The starting design is a 115-residue nanobody against an ATP-binding protein from Actinomycetes, where it lies across several strands and their adjoining loops. All structures here are computed, and each reported effect rests on a calculated assessment of the interface rather than a measurement.

Target sequence: MRASAAYDGSESIGEARAVASDFLARVHAESGAAVGPDLGLVLPLVVSELVTNVRKYAPGPYMLELELVHDGLEVSVWDSDPALPAVREHDPTRIGGHGLEIVTAVATSLRMRRESVGKRLTATLPLR

Starting nanobody: QVQLQESGGGLVQPGGSLRLSCAASGSISSIKMEGWYRQPPGKQREWVATIGSSGKTTYADSVKGRFAISRDNAKNTVYLQMNDLKPEDTAVYYCNAIELGRWSWGQGTQVTVSS

Here is the predicted structure of the unmutated complex.
Amino acid sequence: MRASAAYDGSESIGEARAVASDFLARVHAESGAAVGPDLGLVLPLVVSELVTNVRKYAPGPYMLELELVHDGLEVSVWDSDPALPAVREHDPTRIGGHGLEIVTAVATSLRMRRESVGKRLTATLPLR
Amino acid sequence: QVQLQESGGGLVQPGGSLRLSCAASGSISSIKMEGWYRQPPGKQREWVATIGSSGKTTYADSVKGRFAISRDNAKNTVYLQMNDLKPEDTAVYYCNAIELGRWSWGQGTQVTVSS
């Protein structure tokens, strides 16, 4: 099961969250009770953080992809900026720059890969 | 799959104009957005302009007011009109088409702005 959306960069973040909510409803309807209670909160959060990162640092179009896999739910954003995010030291006094830290705290993994143009960030979330 | 072919690049003096063309063929009915990117010498590819299926256009700040993207649906061709060209606009320009889950790219056309 897979959902994809493409954005020109001017849309509200709410449009991306709506795609995530619709996808989760499909997963629940088709998988039955295999979905854990926190995913309804975690998935929109991860989508919001990844999309916010793209909109702030990679002007132009991006794509959101959601995919149900064996061990979880993959959330991917592919943008046009090839620069990979740097790992930042934890600093509770830093203003901003915490979005990917939040993703790494709630996701099973966060993978980053440079593409021929731009990059793809993929977070894997547990279903339960 | 969509195939893209750019044309219209060349050498032009500062302040001059060029129009780039991008002809699309193949499974073009699946295209959601089209656009232009550029790669300046020694730099990474950067976004220039996008046109959506509705005709909505968006531009990078560095080209707003100087460049205009348009589409001729009868010819399946996207244009980039570049006016008031500057040396920093020198780059290989790439046409792009976005389908759900797929990015398609042309081969690129060189634009050189030099006196």

Numbering is sequential along each chain, not by an antibody scheme. The binder's Trp47, Thr50, Ile98 and Trp103 gather around target Pro61. Met33 in CDR1 rests on target Ala6, Tyr7 and Asp8, and Leu100 in CDR3 covers target Ser4 and Ala5. Lys56 in CDR2 forms a salt bridge with target Asp8 and a hydrogen bond to target Ser10, while the framework reaches target Ser80, Pro82 and Val117. All edits are to the binder, and each round builds on the current lead, initially this design.

## Round 1

When Met33→Val, Thr50→Met, Thr58→Ser and Gly101→Tyr are introduced, predicted binding declines sharply. Valine shortens the side chain lying on target Ala6 to Asp8, and methionine adds bulk beside target Pro61. Either could spoil the fit, but the variant cannot be placed reliably, so the cause is unclear. The edits are dropped.

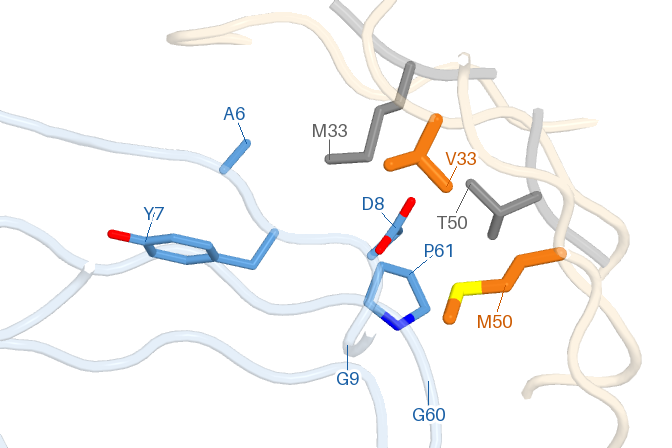
Met33→Val and Thr50→Met are shown near target Ala6, Tyr7, Asp8 and Pro61, with old side chains gray, new ones orange and target residues blue. These views use one predicted model apiece and draw its polar contacts as dashes; the discussion ignores those that don't recur across predictions.

## Round 2

The variant with Lys56→Phe, Thr58→Gln and Leu100→Thr is predicted to bind far less strongly than the current lead. Phenylalanine cannot reproduce lysine's bonds to target Asp8 and Ser10, and threonine offers target Ser4 and Ala5 less nonpolar surface. Without a dependable model of the complex, these remain possible explanations.

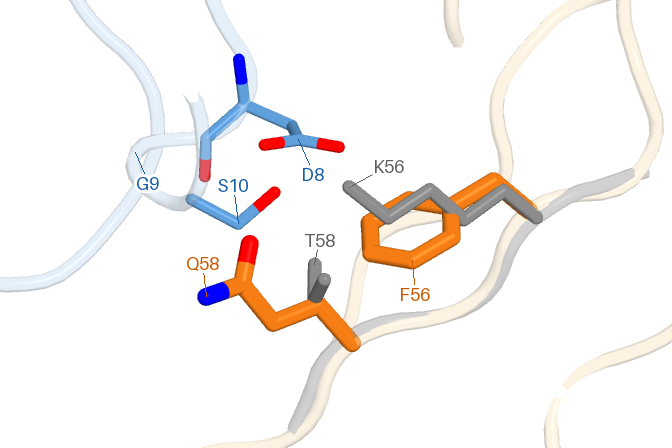
Lys56→Phe and Thr58→Gln are overlaid on the earlier pose beside target Asp8, Gly9 and Ser10.

## Round 3

With Met33→Phe, Leu100→Ile, Arg102→Phe and Trp103→Tyr, computed affinity is greatly diminished. Trp103 spans target Pro61, Met63 and Trp78 in the lead, a patch that tyrosine may cover less well. A rigid ring at binder position 33 may also fit poorly. The new contacts are too uncertain to tell.

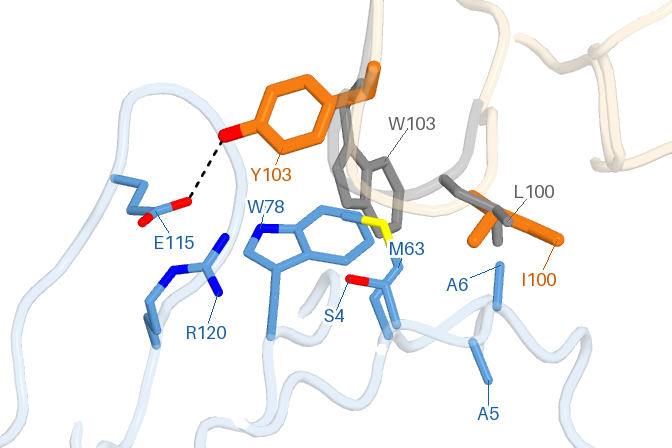
Trp103→Tyr and Leu100→Ile appear with target Ser4, Ala5, Met63 and Trp78.

## Round 4

Binding after Thr50→Trp, Lys56→Ser and Leu100→Tyr is expected to be much weaker, and no trustworthy arrangement emerges. Tryptophan could crowd target Pro61 where threonine fits, serine lacks the charge to pair with target Asp8, and tyrosine is bulkier than the leucine on target Ser4 and Ala5. The starting design stays in the lead.

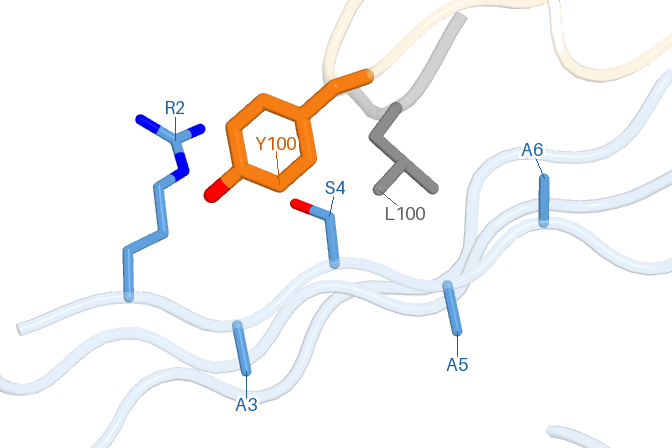
Leu100→Tyr is superimposed on the earlier pose along target Arg2 to Ala6.

## Round 5

For Met33→Ile, Gly52→Lys and Thr58→Arg, the predicted verdict is an improved binder. Ile33 keeps methionine's contacts with target Ala6, Tyr7 and Asp8. Where glycine has no lasting contact, Lys52 lies against target Asp8 and forms a salt bridge with target Glu11. Threonine only grazes this loop, whereas Arg58 runs along target Asp8 to Ser10 and hydrogen-bonds to the Asp8 backbone.

Elsewhere, binder Tyr37 gains contact with target Pro61, and binder Lys56 loses its salt bridge. Long, positive side chains plausibly suit this acidic loop, though no single edit can take the credit. All three are carried forward.

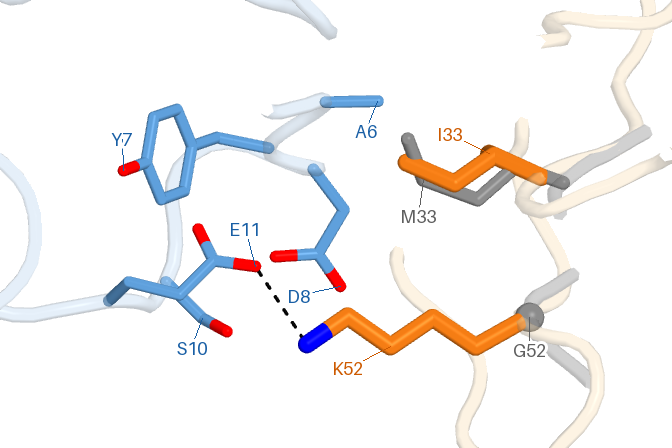
Met33→Ile and Gly52→Lys are drawn with target Ala6, Tyr7, Asp8, Ser10 and Glu11.

## Round 6

Affinity with Ile28→Thr, Lys56→Arg, Arg58→Val and Glu99→Gln is estimated to be lower than that of the current lead. Arg56 restores a salt bridge to target Asp8, but Val58 gives up the backbone hydrogen bond and the contacts with target Gly9 and Ser10. Binder Thr50 also shifts from target Pro61 to Asp8. Binder positions 28 and 99 make little or no contact either way, so losing arginine's reach is a likely cause.

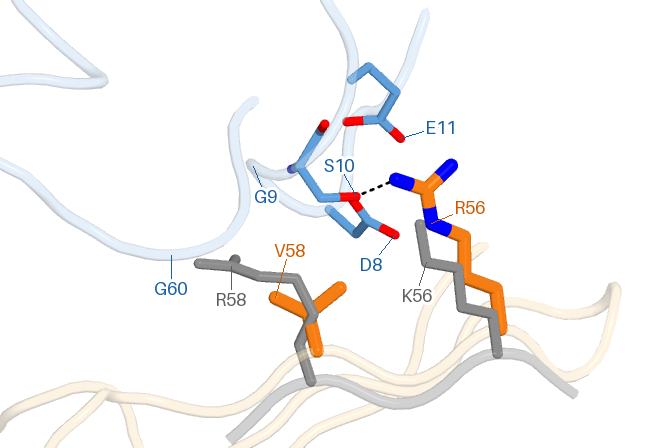
Arg58→Val and Lys56→Arg are shown beside target Asp8 to Glu11.

## Round 7

When Lys32→Arg, Arg58→Phe, Leu100→Ser and Arg102→Phe enter the current lead, modelled binding falls steeply, and the variant has no well-defined placement. Phenylalanine's side chain cannot replace Arg58's hydrogen bond to target Asp8, and serine probably covers less of target Ser4 and Ala5 than leucine does.

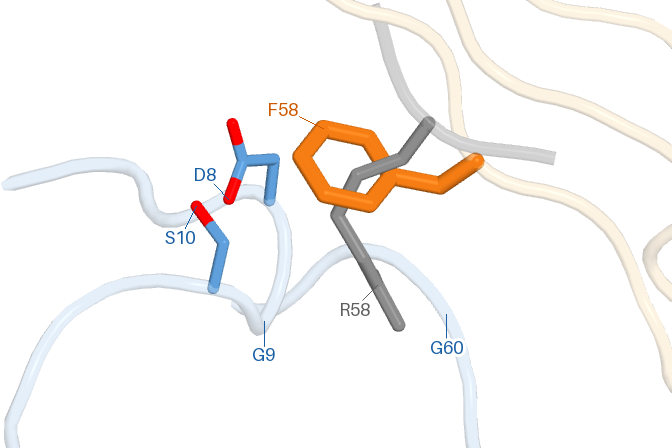
Arg58→Phe appears with target Asp8, Gly9, Ser10 and Gly60.

## Round 8

The variant with Lys32→Met, Lys56→Arg and Thr57→Leu is predicted to bind about as strongly as the current lead. Met32 brushes target Ala6 just as lysine does, and binder position 57 still has no steady partner. Arg56 keeps the hydrogen bond to target Ser10 and adds a salt bridge to target Asp8, while binder Ile98 loses target Met63. Gain and loss may cancel, and the edits are not kept.

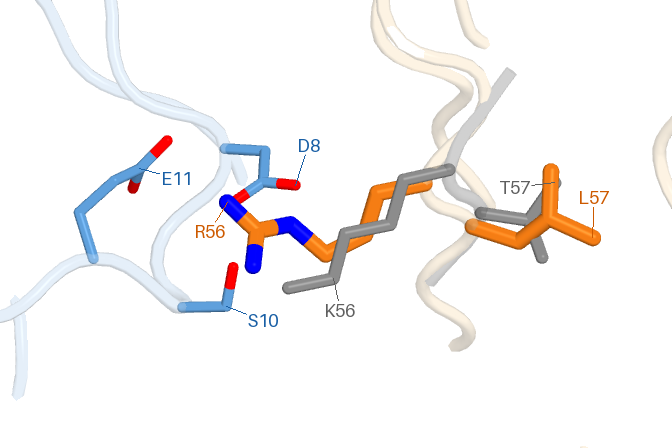
Lys56→Arg and Thr57→Leu are drawn with target Asp8, Ser10 and Glu11.

## Round 9

With Ile33→Val, Thr50→Ala, Lys56→Leu and Trp103→Ala, computed affinity is much reduced. Ala103 removes a ring that spans target Pro61, Met63 and Trp78 to Ser80. The other edits trim two packing side chains and remove the group that bonds to target Ser10. The combined loss is probably too great, although the new interface cannot be modelled reliably.

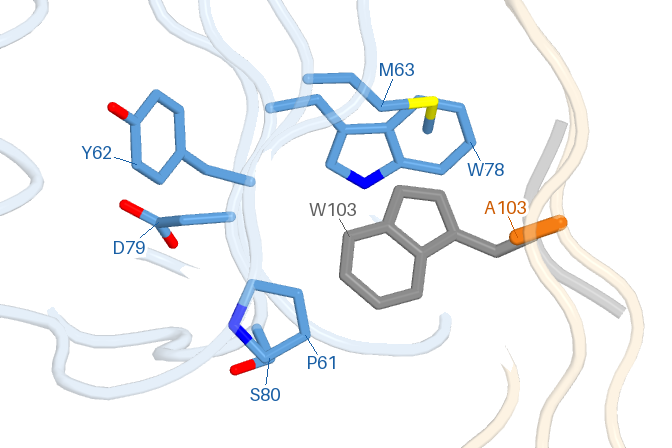
Trp103→Ala is overlaid on the earlier pose near target Pro61, Met63 and Trp78 to Ser80.

## Round 10

Binding after Ile33→Gly, Arg58→Lys, Ile98→Leu and Arg102→Lys is predicted to be far weaker. Glycine leaves no side chain to rest on target Ala6 to Asp8. Even the conservative swaps alter the shape facing target Pro61 and Met63 and the group bonding to target Asp8. No convincing complex is available to separate these effects.

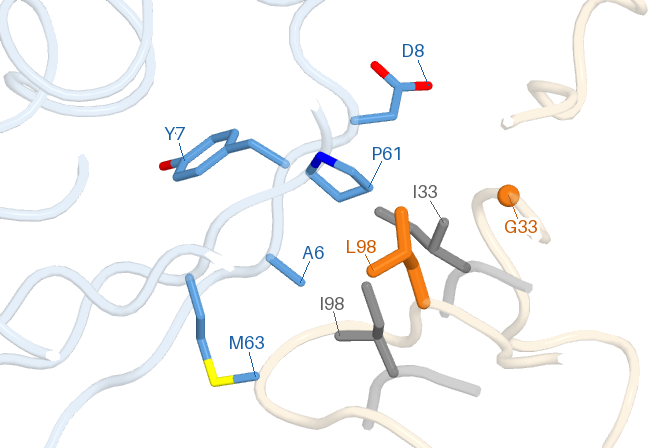
Ile98→Leu and Ile33→Gly are shown with target Ala6 to Asp8, Pro61 and Met63.

## Round 11

For Arg58→Val, Ile98→Gln, Gly101→Glu and Arg102→Ile, the computed verdict is a severely impaired binder with an uncertain position. Beyond the loss of Arg58's loop contacts, glutamine brings a polar group to nonpolar target Pro61 and Met63, and Glu101 could be repelled by nearby target Glu65.

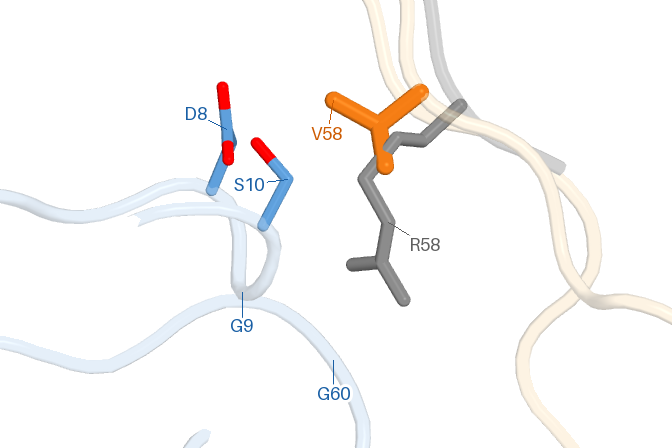
Arg58→Val appears beside target Asp8, Gly9, Ser10 and Gly60.

## Round 12

Affinity with Ile33→Val, Lys56→Arg and Leu100→Glu is estimated to be below that of the current lead, still the round 5 design. Isoleucine sits against target Ala6 to Asp8, whereas valine only skims target Ala6, Tyr7 and Pro61. Glu100 keeps target Ser4 but loses Ala5. Arg56 retains the bond to target Ser10 and is tolerated in round 8, which suggests that the other edits are responsible.

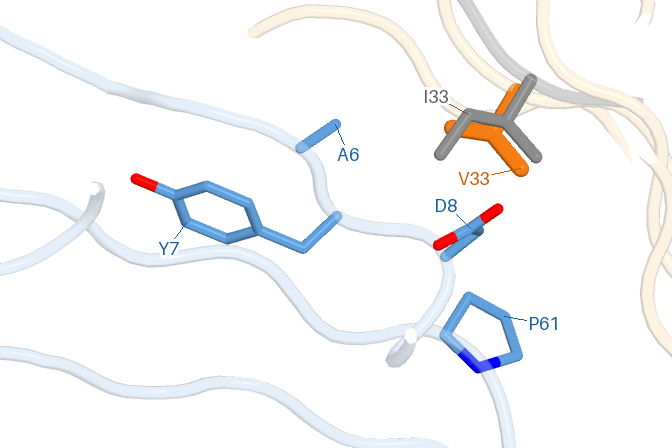
Ile33→Val is drawn with target Ala6, Tyr7, Asp8 and Pro61.

## Round 13

When Lys32→Met, Ser53→Ala, Glu99→Gln and Leu100→Pro are introduced, predicted binding improves. Met32 settles on target Ala5 and Ala6, where lysine makes only glancing contact with Ala6. Pro100 keeps target Ser4 but leaves Ala5, and the backbone of binder Gly101 gains a hydrogen bond to target Glu65. Binder positions 53 and 99 stay peripheral, while binder Arg58 loses target Ser10 and binder Trp103 loses target Met63.

Proline may hold CDR3 in a helpful shape. Met32 makes no such packing in round 8, so its role seems to depend on the accompanying edits. All four edits are carried forward.

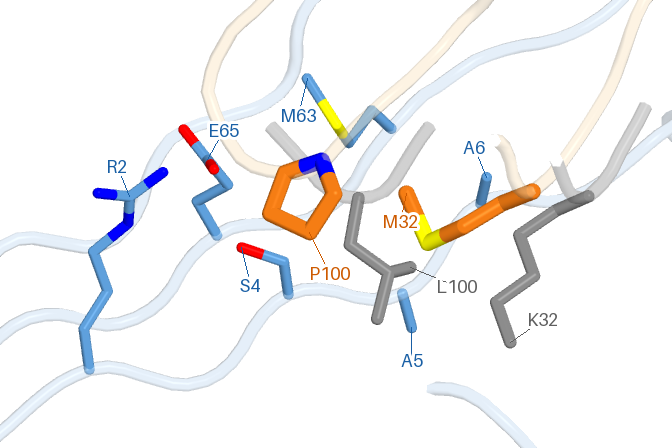
Leu100→Pro and Lys32→Met are shown with target Ser4, Ala5, Ala6 and Glu65.

## Round 14

The variant with Lys52→Arg, Ile98→Leu and Gly101→Leu is expected to bind much less strongly than the current lead. Arg52 forms salt bridges with target Asp8 and Glu11, where lysine bridges only to Glu11. Leu98 trades target Pro61 for Ala6. Leu101 contacts target Arg2, Ser4 and Glu65, with its backbone hydrogen bond moving from Glu65 to Ser4. CDR3 may be displaced, but the contacts do not readily explain so large a drop.

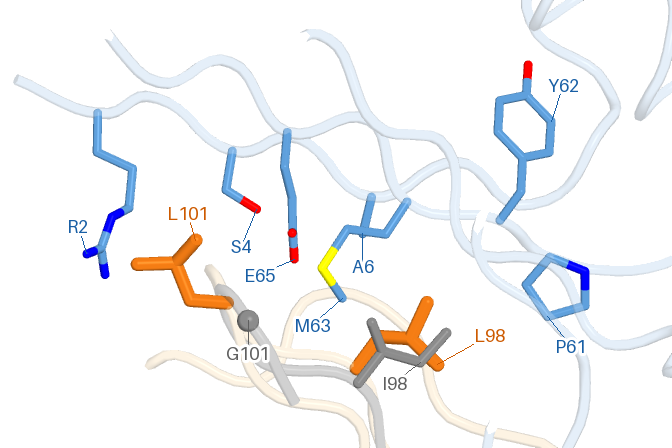
Gly101→Leu and Ile98→Leu appear with target Arg2, Ser4, Ala6, Pro61, Met63 and Glu65.

## Round 15

With Met32→Phe, Lys52→His and Lys56→Ala, predicted affinity is sharply diminished. Phe32 lies on target Asp8 and Pro61 instead of Ala5 and Ala6, suggesting that the binder has shifted. His52 meets target Gly9 and Gly60, bonding to the Gly9 backbone, but the salt bridge to target Glu11 is gone. Ala56 loses the hydrogen bond to target Ser10 and the Asp8 salt bridge, which is present again in the current lead. Binder Tyr37, Thr50 and Pro100 also lose contacts, and the edits are dropped.

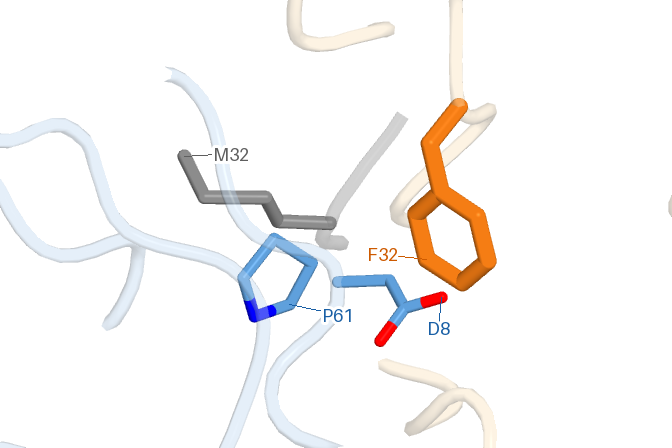
Met32→Phe is shown near target Asp8 and Pro61, with the old binder overlaid on the new pose.

## What the target favors

The best design overall comes from round 13 and carries Lys32→Met, Met33→Ile, Gly52→Lys, Ser53→Ala, Thr58→Arg, Glu99→Gln and Leu100→Pro. It is predicted to bind better than the start, with moderate confidence in its modelled interface.

Final nanobody: QVQLQESGGGLVQPGGSLRLSCAASGSISSIMIEGWYRQPPGKQREWVATIKASGKTRYADSVKGRFAISRDNAKNTVYLQMNDLKPEDTAVYYCNAIQPGRWSWGQGTQVTVSS

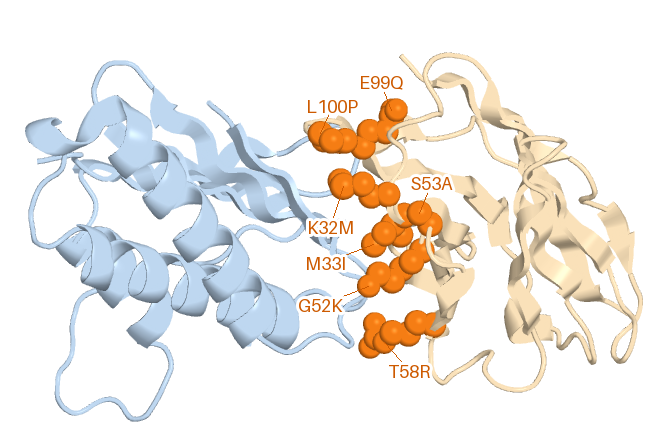
The final complex shows the target in pale blue and the binder in pale orange, with side chains that differ from the start as orange spheres.

The predictions favor long, positive side chains at binder positions 52, 56 and 58, facing the target's acidic Asp8 to Glu11 loop. Along target Ala5 to Asp8, they favor nonpolar residues with enough reach, here Met32 and Ile33. They also favor keeping the binder's Tyr37, Trp47, Thr50, Ile98 and Trp103 around target Pro61, with a compact Pro100 and Gly101 beside target Ser4 and Glu65.

Designs fare worse in the predictions when they shrink binder position 33 or 103, remove the positive charges in CDR2, replace Thr50 or Ile98, or enlarge Gly101. Because every round combines edits, each of these preferences is an inference.